Antibody Fv variants against a Bacteroidota DNA-binding protein

Target DNA-binding protein: MTKETYKATLKHDTGTVTLTVVSLSGKQGAIQQIKTAEGCPECAIADIVQIDKNTIQDEMKAKTIEEAKSLAKGKSLEKQYKAEAIYIIYCNRTKYFYIDTDSLIRLWEQLIGYYENGTYTAEKSQS

Starting antibody Fv: VH: QITLKESGPTLVKPTQTLTLTCTFSGFSLNTHRVHVSWIRQPPGKALEWLALIRLKGPPVNNPSLKSRLTVTKDTSKNQVVLTMTNMDPVDTATYYCARSDQIYAFDYWGQGTLVTVSS VL: DIQMTQSPSSLSTSVGDRVTITCRASQGIDEGLAWYQQKPGKAPKLLIYEASALQSGVASRFSGSGSGTDFTFTISSLQPEDVATYFCQQDYNYPWTFGQGTKLEIK

Predicted structure:
Amino acid sequence: MTKETYKATLKHDTGTVTLTVVSLSGKQGAIQQIKTAEGCPECAIADIVQIDKNTIQDEMKAKTIEEAKSLAKGKSLEKQYKAEAIYIIYCNRTKYFYIDTDSLIRLWEQLIGYYENGTYTAEKSQS
Amino acid sequence: QITLKESGPTLVKPTQTLTLTCTFSGFSLNTHRVHVSWIRQPPGKALEWLALIRLKGPPVNNPSLKSRLTVTKDTSKNQVVLTMTNMDPVDTATYYCARSDQIYAFDYWGQGTLVTVSS
Amino acid sequence: DIQMTQSPSSLSTSVGDRVTITCRASQGIDEGLAWYQQKPGKAPKLLIYEASALQSGVASRFSGSGSGTDFTFTISSLQPEDVATYFCQQDYNYPWTFGQGTKLEIK
């Protein structure tokens, strides 16, 4: 799996916005992420250039909850994570799910649930 | 009411092992949203984060002290224990335990306990 | 480790004045920054988290701003009870690190 980082410039009525986007699906994957995350048509993307490329075997980000669950489940079955929980966290800024062994979140994030040894538990509301 | 309180010896000799206990009430480590950290402050100096413990997974220790630190918990007693080996006079500090609830910042702190390391 | 540098190290001003304290991170930390107040012999008290969010029960004269590497803490109108040392802390990357502090006094 190849991780590519793109710098994109978007035009809107009163100015431009510059974004940094990580894609596992090349330039078209980055474009699709921007369209989904920003709710914009492709023509609003005035420029998009690759600024970094890495080969990553265990990229821990996903576009959908189903992908995030697949990653977290697989990770929770690995020998080194037998005693750990693998949390699924949604980032409202990037619009990605990511997995982590830590459950604390940022103000703009949401804890979705976790896997332990292949078994899912959804986050319970606390109030 | 949420409270944390540090207890343990206030005077140790160089090379001895320090054991401090954080006893807390009003919350539990039986939830994934809570961490308890140990933080110290040498007299007149900046705070230094030492370690955290959480419900699942290993404790996270400050790498500069990792081989000297052990953090354990007893969730039924609402206690977290810090063990720090090979104490030295430079380790003289007030030791705090503090909680993070869902977010990373420390919203509640114990009153602290001064530990003096001298011959 | 991420170094946190505060400025100024001490400040003396009058009741009612606006107070500004800055904190600079040695690398980008997004909004992963908190501000604490510490009075002599007491534990720190959380005032601001995530760079700008006011902690519950904290007076509205306290505020924070910034992102990336440069952060500002402001007291809009200094009160006598605000005499304390103020610390910033990054909670973006382990190990979490604190600034050296700014001692605030009243003339």

The site centred on a target loop from Asp102 to Trp108, where hydrophobic Leu104, Ile105 and Leu107 lay among charged Asp102 and Arg106. Target Arg93 and the strand residues Tyr87, Tyr114 and Glu116 extended the surface. Residues are numbered sequentially along each chain, and antibody residues are marked heavy or light. All structures and binding effects were predicted computationally, and none was measured.

The first mutant had tyrosine in place of heavy Arg33 (CDR-H1) and threonine in place of heavy Ser100 (CDR-H3). It ranked about level with the parent sequence, meaning the best design so far, and was not kept. The tyrosine preserved arginine's contact with target Gln126, reached Leu111 and hydrogen-bonded to Glu123, while threonine, like serine, only grazed target Leu104. The extra contacts brought no net benefit.

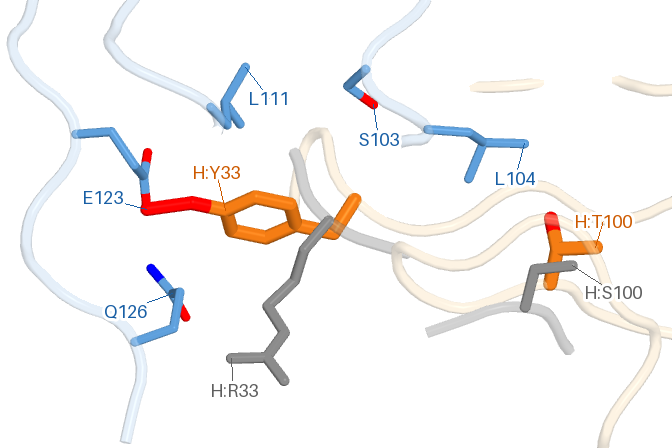
Heavy Tyr33 and Thr100 (orange) replace arginine and serine (gray) near target Leu104, Leu111, Glu123 and Gln126 (blue). These views use one predicted model apiece and draw its polar contacts as dashes; some don't hold up in repeat predictions, and the text doesn't count them.

With phenylalanine in place of heavy His35 (CDR-H1) and leucine in place of light Gly32 (CDR-L1), predicted binding was much weaker. The histidine had hydrogen-bonded to target Asp102 and rested against Leu104, and the glycine had lain near target Arg106. No reliable complex was obtained, so a lost hydrogen bond and crowding by leucine were only possible causes.

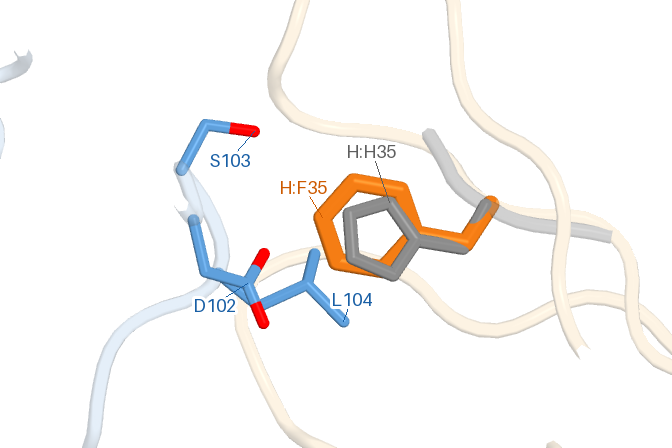
Phenylalanine in place of heavy His35, overlaid on the parent pose with target Asp102, Ser103 and Leu104.

Isoleucine in place of heavy His35, with glutamine in place of light Asp91 (CDR-L3), ranked far worse. The binding geometry was uncertain, but isoleucine could not reproduce the hydrogen bond to target Asp102, nor neutral glutamine the aspartate's salt bridge to target Arg106.

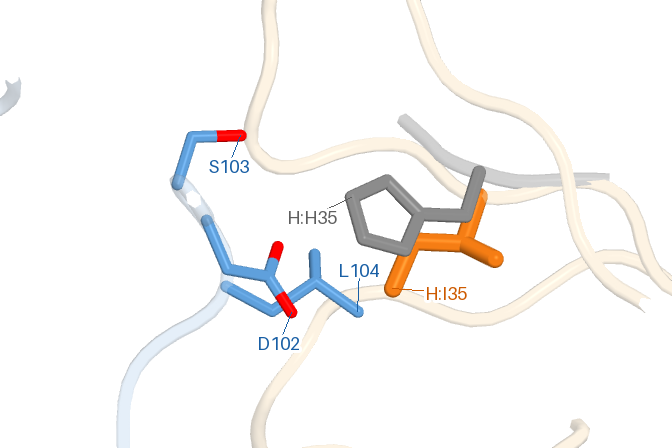
Isoleucine in place of heavy His35, overlaid on the parent pose with target Asp102, Ser103 and Leu104.

Glutamine in place of heavy Thr31 (CDR-H1) and histidine in place of heavy Arg54 (CDR-H2) decreased predicted affinity. The threonine had made no stable contact, and the arginine had only brushed target Thr101 and Asp102. Removing positive charge near that aspartate may have mattered, although the mutant could not be placed reliably.

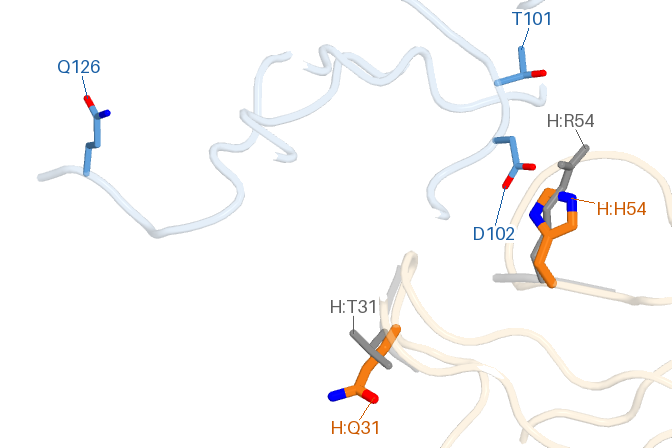
Histidine in place of heavy Arg54 and glutamine in place of heavy Thr31, with target Thr101, Asp102 and Gln126.

When glutamine in place of heavy Thr31 accompanied glutamate in place of heavy Tyr104 (CDR-H3), the mutant ranked far worse. The tyrosine had covered target Leu104, Ile105 and Arg106 and hydrogen-bonded to the Leu104 backbone. A carboxylate probably suited this partly hydrophobic patch near target Asp102 poorly, but no dependable structure confirmed it.

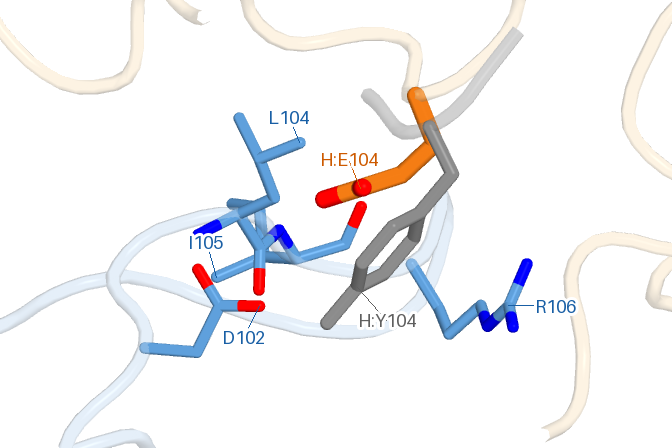
Glutamate in place of heavy Tyr104, overlaid on the parent pose with target Asp102 and Leu104 to Arg106.

With leucine in place of heavy Arg33 and glycine in place of heavy Tyr104, predicted binding was stronger, and this mutant became the parent sequence. Leucine exchanged arginine's contact with target Gln126 for hydrophobic packing against Ile105 and Leu111. Glycine gave up nearly all the tyrosine's contacts, but neighbouring heavy Gln102 and Ile103 engaged target Arg106. Heavy His35 switched its hydrogen bond from target Asp102 to Ser103, while a hydrogen bond to target Tyr114 and packing against Trp108 were lost. Either the leucine or the adjustment of CDR-H3 could have explained the gain.

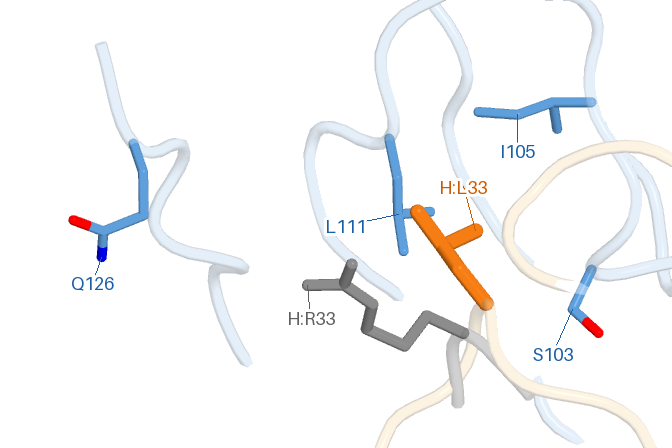
Leucine in place of heavy Arg33, with target Ile105, Leu111 and Gln126.

Arginine in place of heavy Leu33, together with threonine in place of heavy Ile103, ranked worse. Leucine's packing against target Ile105 and Leu111, and isoleucine's against target Arg106 and Leu107, dwindled to glancing contacts. Gains elsewhere, at target Tyr114, Trp108 and the Leu107 backbone, apparently did not compensate.

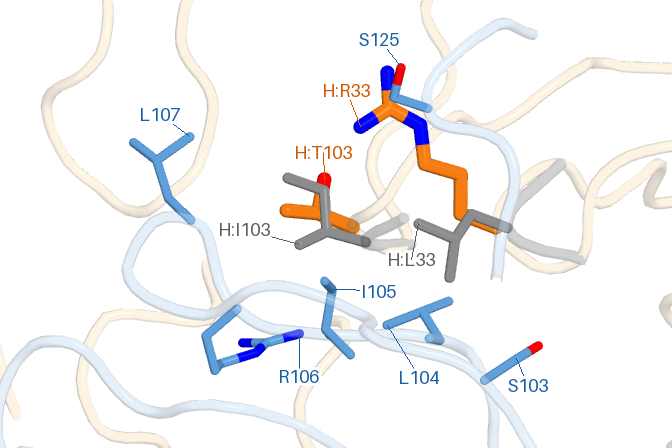
Arginine in place of heavy Leu33 and threonine in place of heavy Ile103, with the parent overlaid on the new pose near target Ser103 to Leu107.

Phenylalanine in place of heavy Lys56 (CDR-H2) and tryptophan in place of light Glu50 (CDR-L2) sharply decreased predicted affinity. The original residues had formed salt bridges with target Glu116 and Arg106, respectively. The mutant's placement was unresolved, but neither aromatic side chain could have supplied the matching charge.

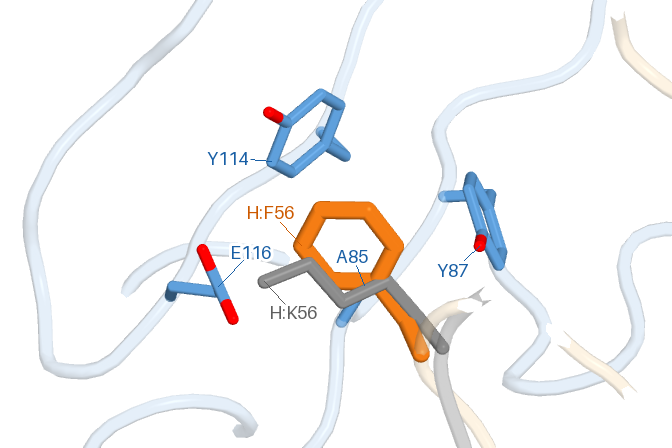
Phenylalanine in place of heavy Lys56, overlaid on the parent pose with target Ala85, Tyr114 and Glu116.

A mutant with serine in place of heavy Lys56 and tyrosine in place of heavy Pro58 ranked far worse. The lysine had lain against target Ala85 while pairing with Glu116, and the proline had skimmed target Glu84. Without a trustworthy pose, loss of the salt bridge and a reshaped CDR-H2 both remained plausible.

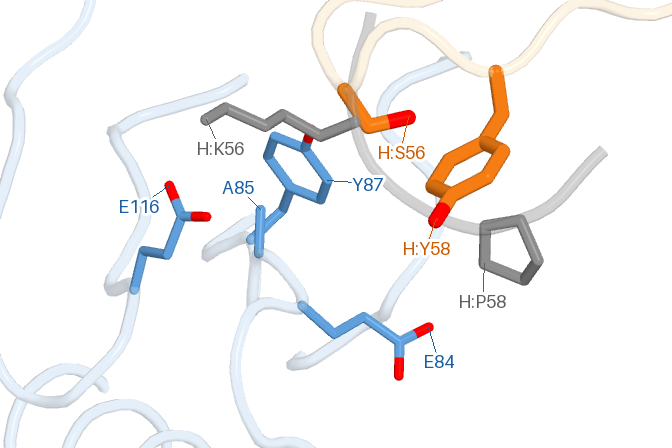
Serine in place of heavy Lys56 and tyrosine in place of heavy Pro58, with target Glu84, Ala85 and Glu116.

Leucine in place of heavy His35 and lysine in place of light Tyr94 (CDR-L3) gave weaker predicted binding. Leucine lost histidine's hydrogen bond to target Ser103 and its packing against Leu104. Lysine replaced tyrosine's hydrogen bond and packing at target Asp102 with a salt bridge, but the parent's bridge from heavy Arg54 to that aspartate disappeared, suggesting that the positive charges competed.

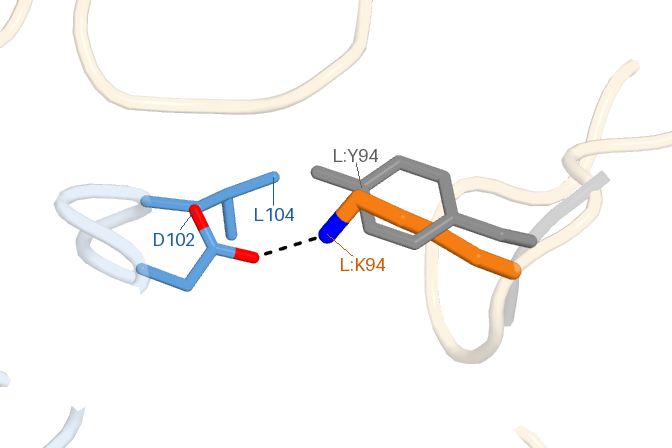
Lysine in place of light Tyr94, with target Asp102 and Leu104.

With tyrosine in place of heavy His35 and leucine in place of heavy Gln102, predicted affinity decreased greatly. The histidine had contacted target Ser103 and Leu104. The glutamine had paired backbone to backbone with target Ile105 and hydrogen-bonded to the Arg106 backbone. Leucine's nonpolar side chain may have upset this arrangement, though the complex was too uncertain to tell.

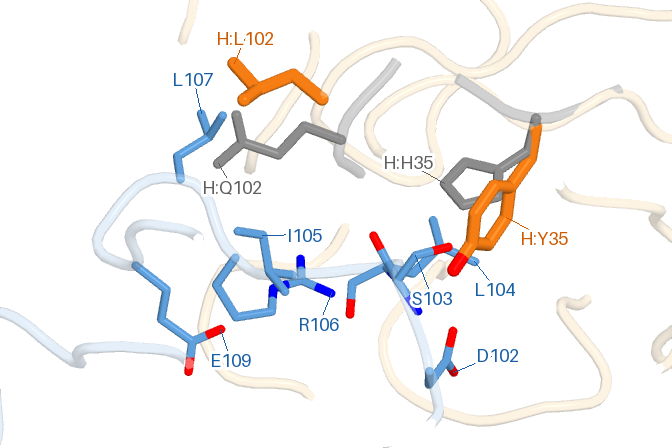
Tyrosine in place of heavy His35 and leucine in place of heavy Gln102, overlaid on the parent pose with target Asp102 to Leu107.

Isoleucine in place of heavy Gln102, combined with lysine in place of light Tyr94, ranked worse. Isoleucine sat loosely by the target loop without glutamine's hydrogen bonds, and heavy His35 lost its bond to target Ser103. The lysine again formed a salt bridge with target Asp102, seemingly too little to offset these losses.

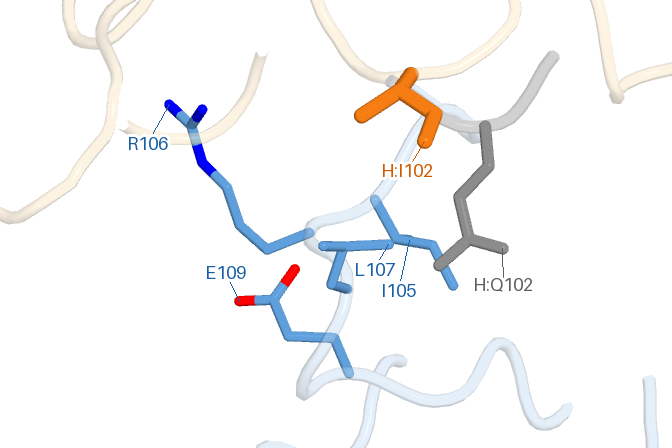
Isoleucine in place of heavy Gln102, with target Ile105, Arg106 and Leu107.

Tyrosine in place of heavy His35 and threonine in place of heavy Ile103 increased predicted affinity, and both mutations were carried forward. The longer tyrosine hydrogen-bonded to target Asp102 as well as Ser103 and kept the packing against Leu104. Threonine lost isoleucine's packing, while heavy Lys56 gained contact with target Tyr114 and light Glu31 with target Trp108. The contacts pointed to tyrosine as the likelier contributor, which would implicate the leucine at heavy 102 in its earlier result, but neither was tested alone.

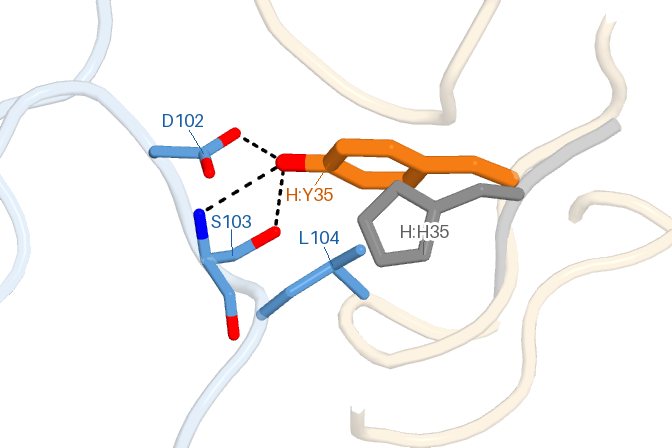
Tyrosine in place of heavy His35, with target Asp102, Ser103 and Leu104.

With tryptophan in place of heavy Ser100 and phenylalanine in place of light Glu31 (CDR-L1), predicted binding was much weaker. The glutamate had formed a salt bridge with target Arg93 and leaned on Trp108, whereas the serine had scarcely reached target Leu104. Lost charge pairing or excess bulk could have been responsible, as no credible pose distinguished them.

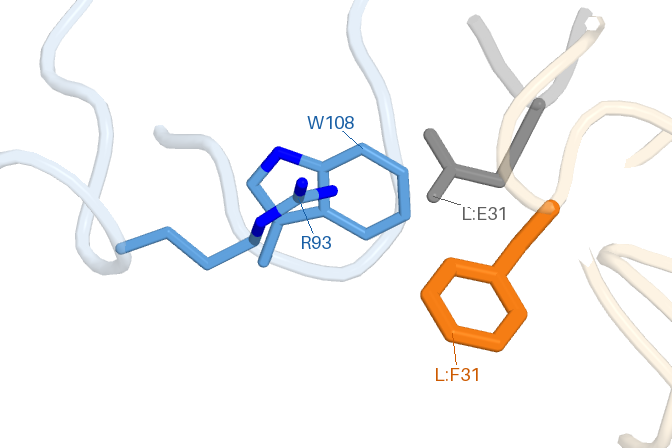
Phenylalanine in place of light Glu31, with target Arg93 and Trp108.

The mutant with tryptophan in place of heavy Asp101 (CDR-H3) and tyrosine in place of heavy Gly104 ranked better and became the parent sequence. Where glycine had offered almost nothing, tyrosine lay across target Asp102, Leu104, Ile105 and Arg106 and hydrogen-bonded to the Leu104 backbone. Heavy Leu33 and Lys56 lost some packing, and heavy Tyr35 its bond to the target Ser103 side chain. Neither residue at heavy 101 contacted the target consistently, so any effect there was unexplained.

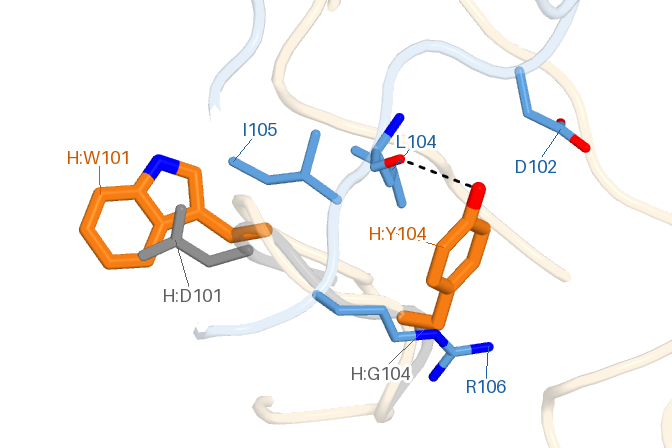
Tyrosine in place of heavy Gly104 and tryptophan in place of heavy Asp101, with target Asp102 and Leu104 to Arg106.

Methionine in place of heavy Val34 (CDR-H1) and phenylalanine in place of heavy Tyr104 decreased predicted affinity steeply. Phenylalanine lacked the hydroxyl that had probably bonded to the target Leu104 backbone. The valine had hardly met the target, but methionine might have disturbed the antibody's own packing. An unreliable pose left both explanations open.

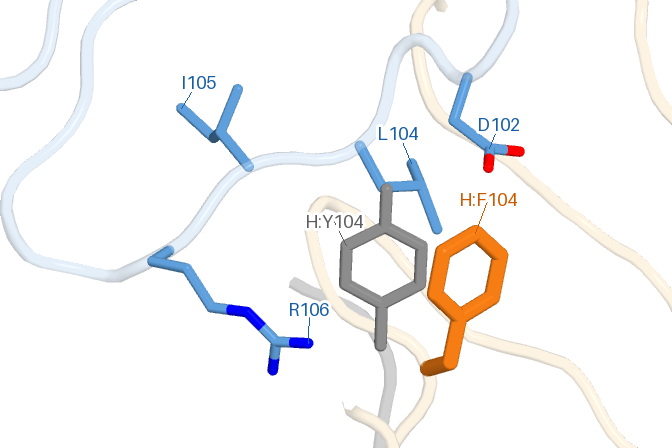
Phenylalanine in place of heavy Tyr104, overlaid on the parent pose with target Asp102 and Leu104 to Arg106.

Isoleucine in place of heavy Leu33 and serine in place of heavy Gly57 (CDR-H2) left predicted binding essentially unchanged, and the parent sequence was retained. Both original residues had made only marginal contacts. Isoleucine met target Gln126 and serine hydrogen-bonded to the target Thr101 backbone, without evident benefit.

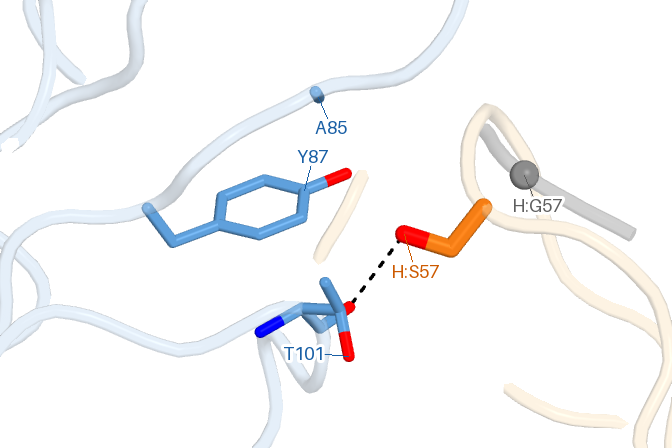
Serine in place of heavy Gly57, with the parent overlaid on the new pose near target Ala85, Tyr87 and Thr101.

The best design differed from the start by heavy Leu33, Tyr35, Trp101 and Thr103, with heavy Tyr104 restored. It ranked far better than the start, and its interface was predicted with moderate confidence.

Final antibody Fv: VH: QITLKESGPTLVKPTQTLTLTCTFSGFSLNTHLVYVSWIRQPPGKALEWLALIRLKGPPVNNPSLKSRLTVTKDTSKNQVVLTMTNMDPVDTATYYCARSWQTYAFDYWGQGTLVTVSS VL: DIQMTQSPSSLSTSVGDRVTITCRASQGIDEGLAWYQQKPGKAPKLLIYEASALQSGVASRFSGSGSGTDFTFTISSLQPEDVATYFCQQDYNYPWTFGQGTKLEIK

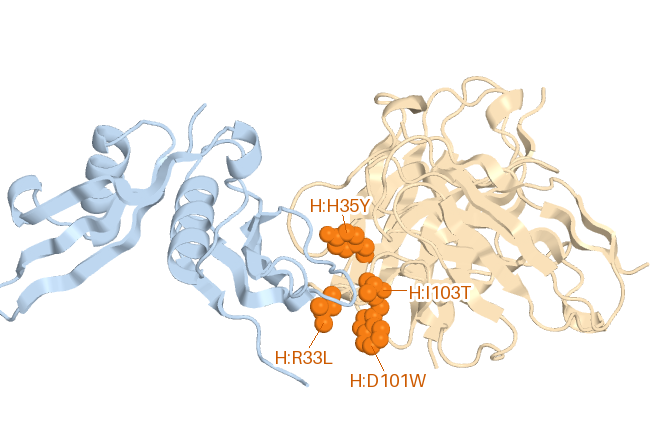
The final complex, with the target pale blue, the antibody pale orange and side chains that differ from the start as orange spheres.

Overall, the predictions favored polar and aromatic side chains around the target loop from Asp102 to Trp108. Tyrosines at heavy 35, heavy 104 and light 94 combined ring packing with hydrogen bonds, and heavy Gln102 paired with the target Ile105 backbone. Light Tyr49 covered target Leu107, and heavy His32 met target Tyr87 and Tyr114. Complementary charges completed the interface: heavy Arg54 with target Asp102, heavy Lys56 with target Glu116, light Glu31 with target Arg93, and light Glu50 and Asp91 with target Arg106. At heavy 33, an aliphatic residue appeared preferable to arginine.

The predictions disfavored mutants that removed those charges, put an aliphatic residue at heavy 102 or lysine at light 94, or left heavy 35 unable to hydrogen-bond. At heavy 104, glycine was tolerated in one background, whereas glutamate and phenylalanine each occurred in a mutant that ranked far worse. Because every mutation was made alongside another, these preferences at individual positions remained inferences.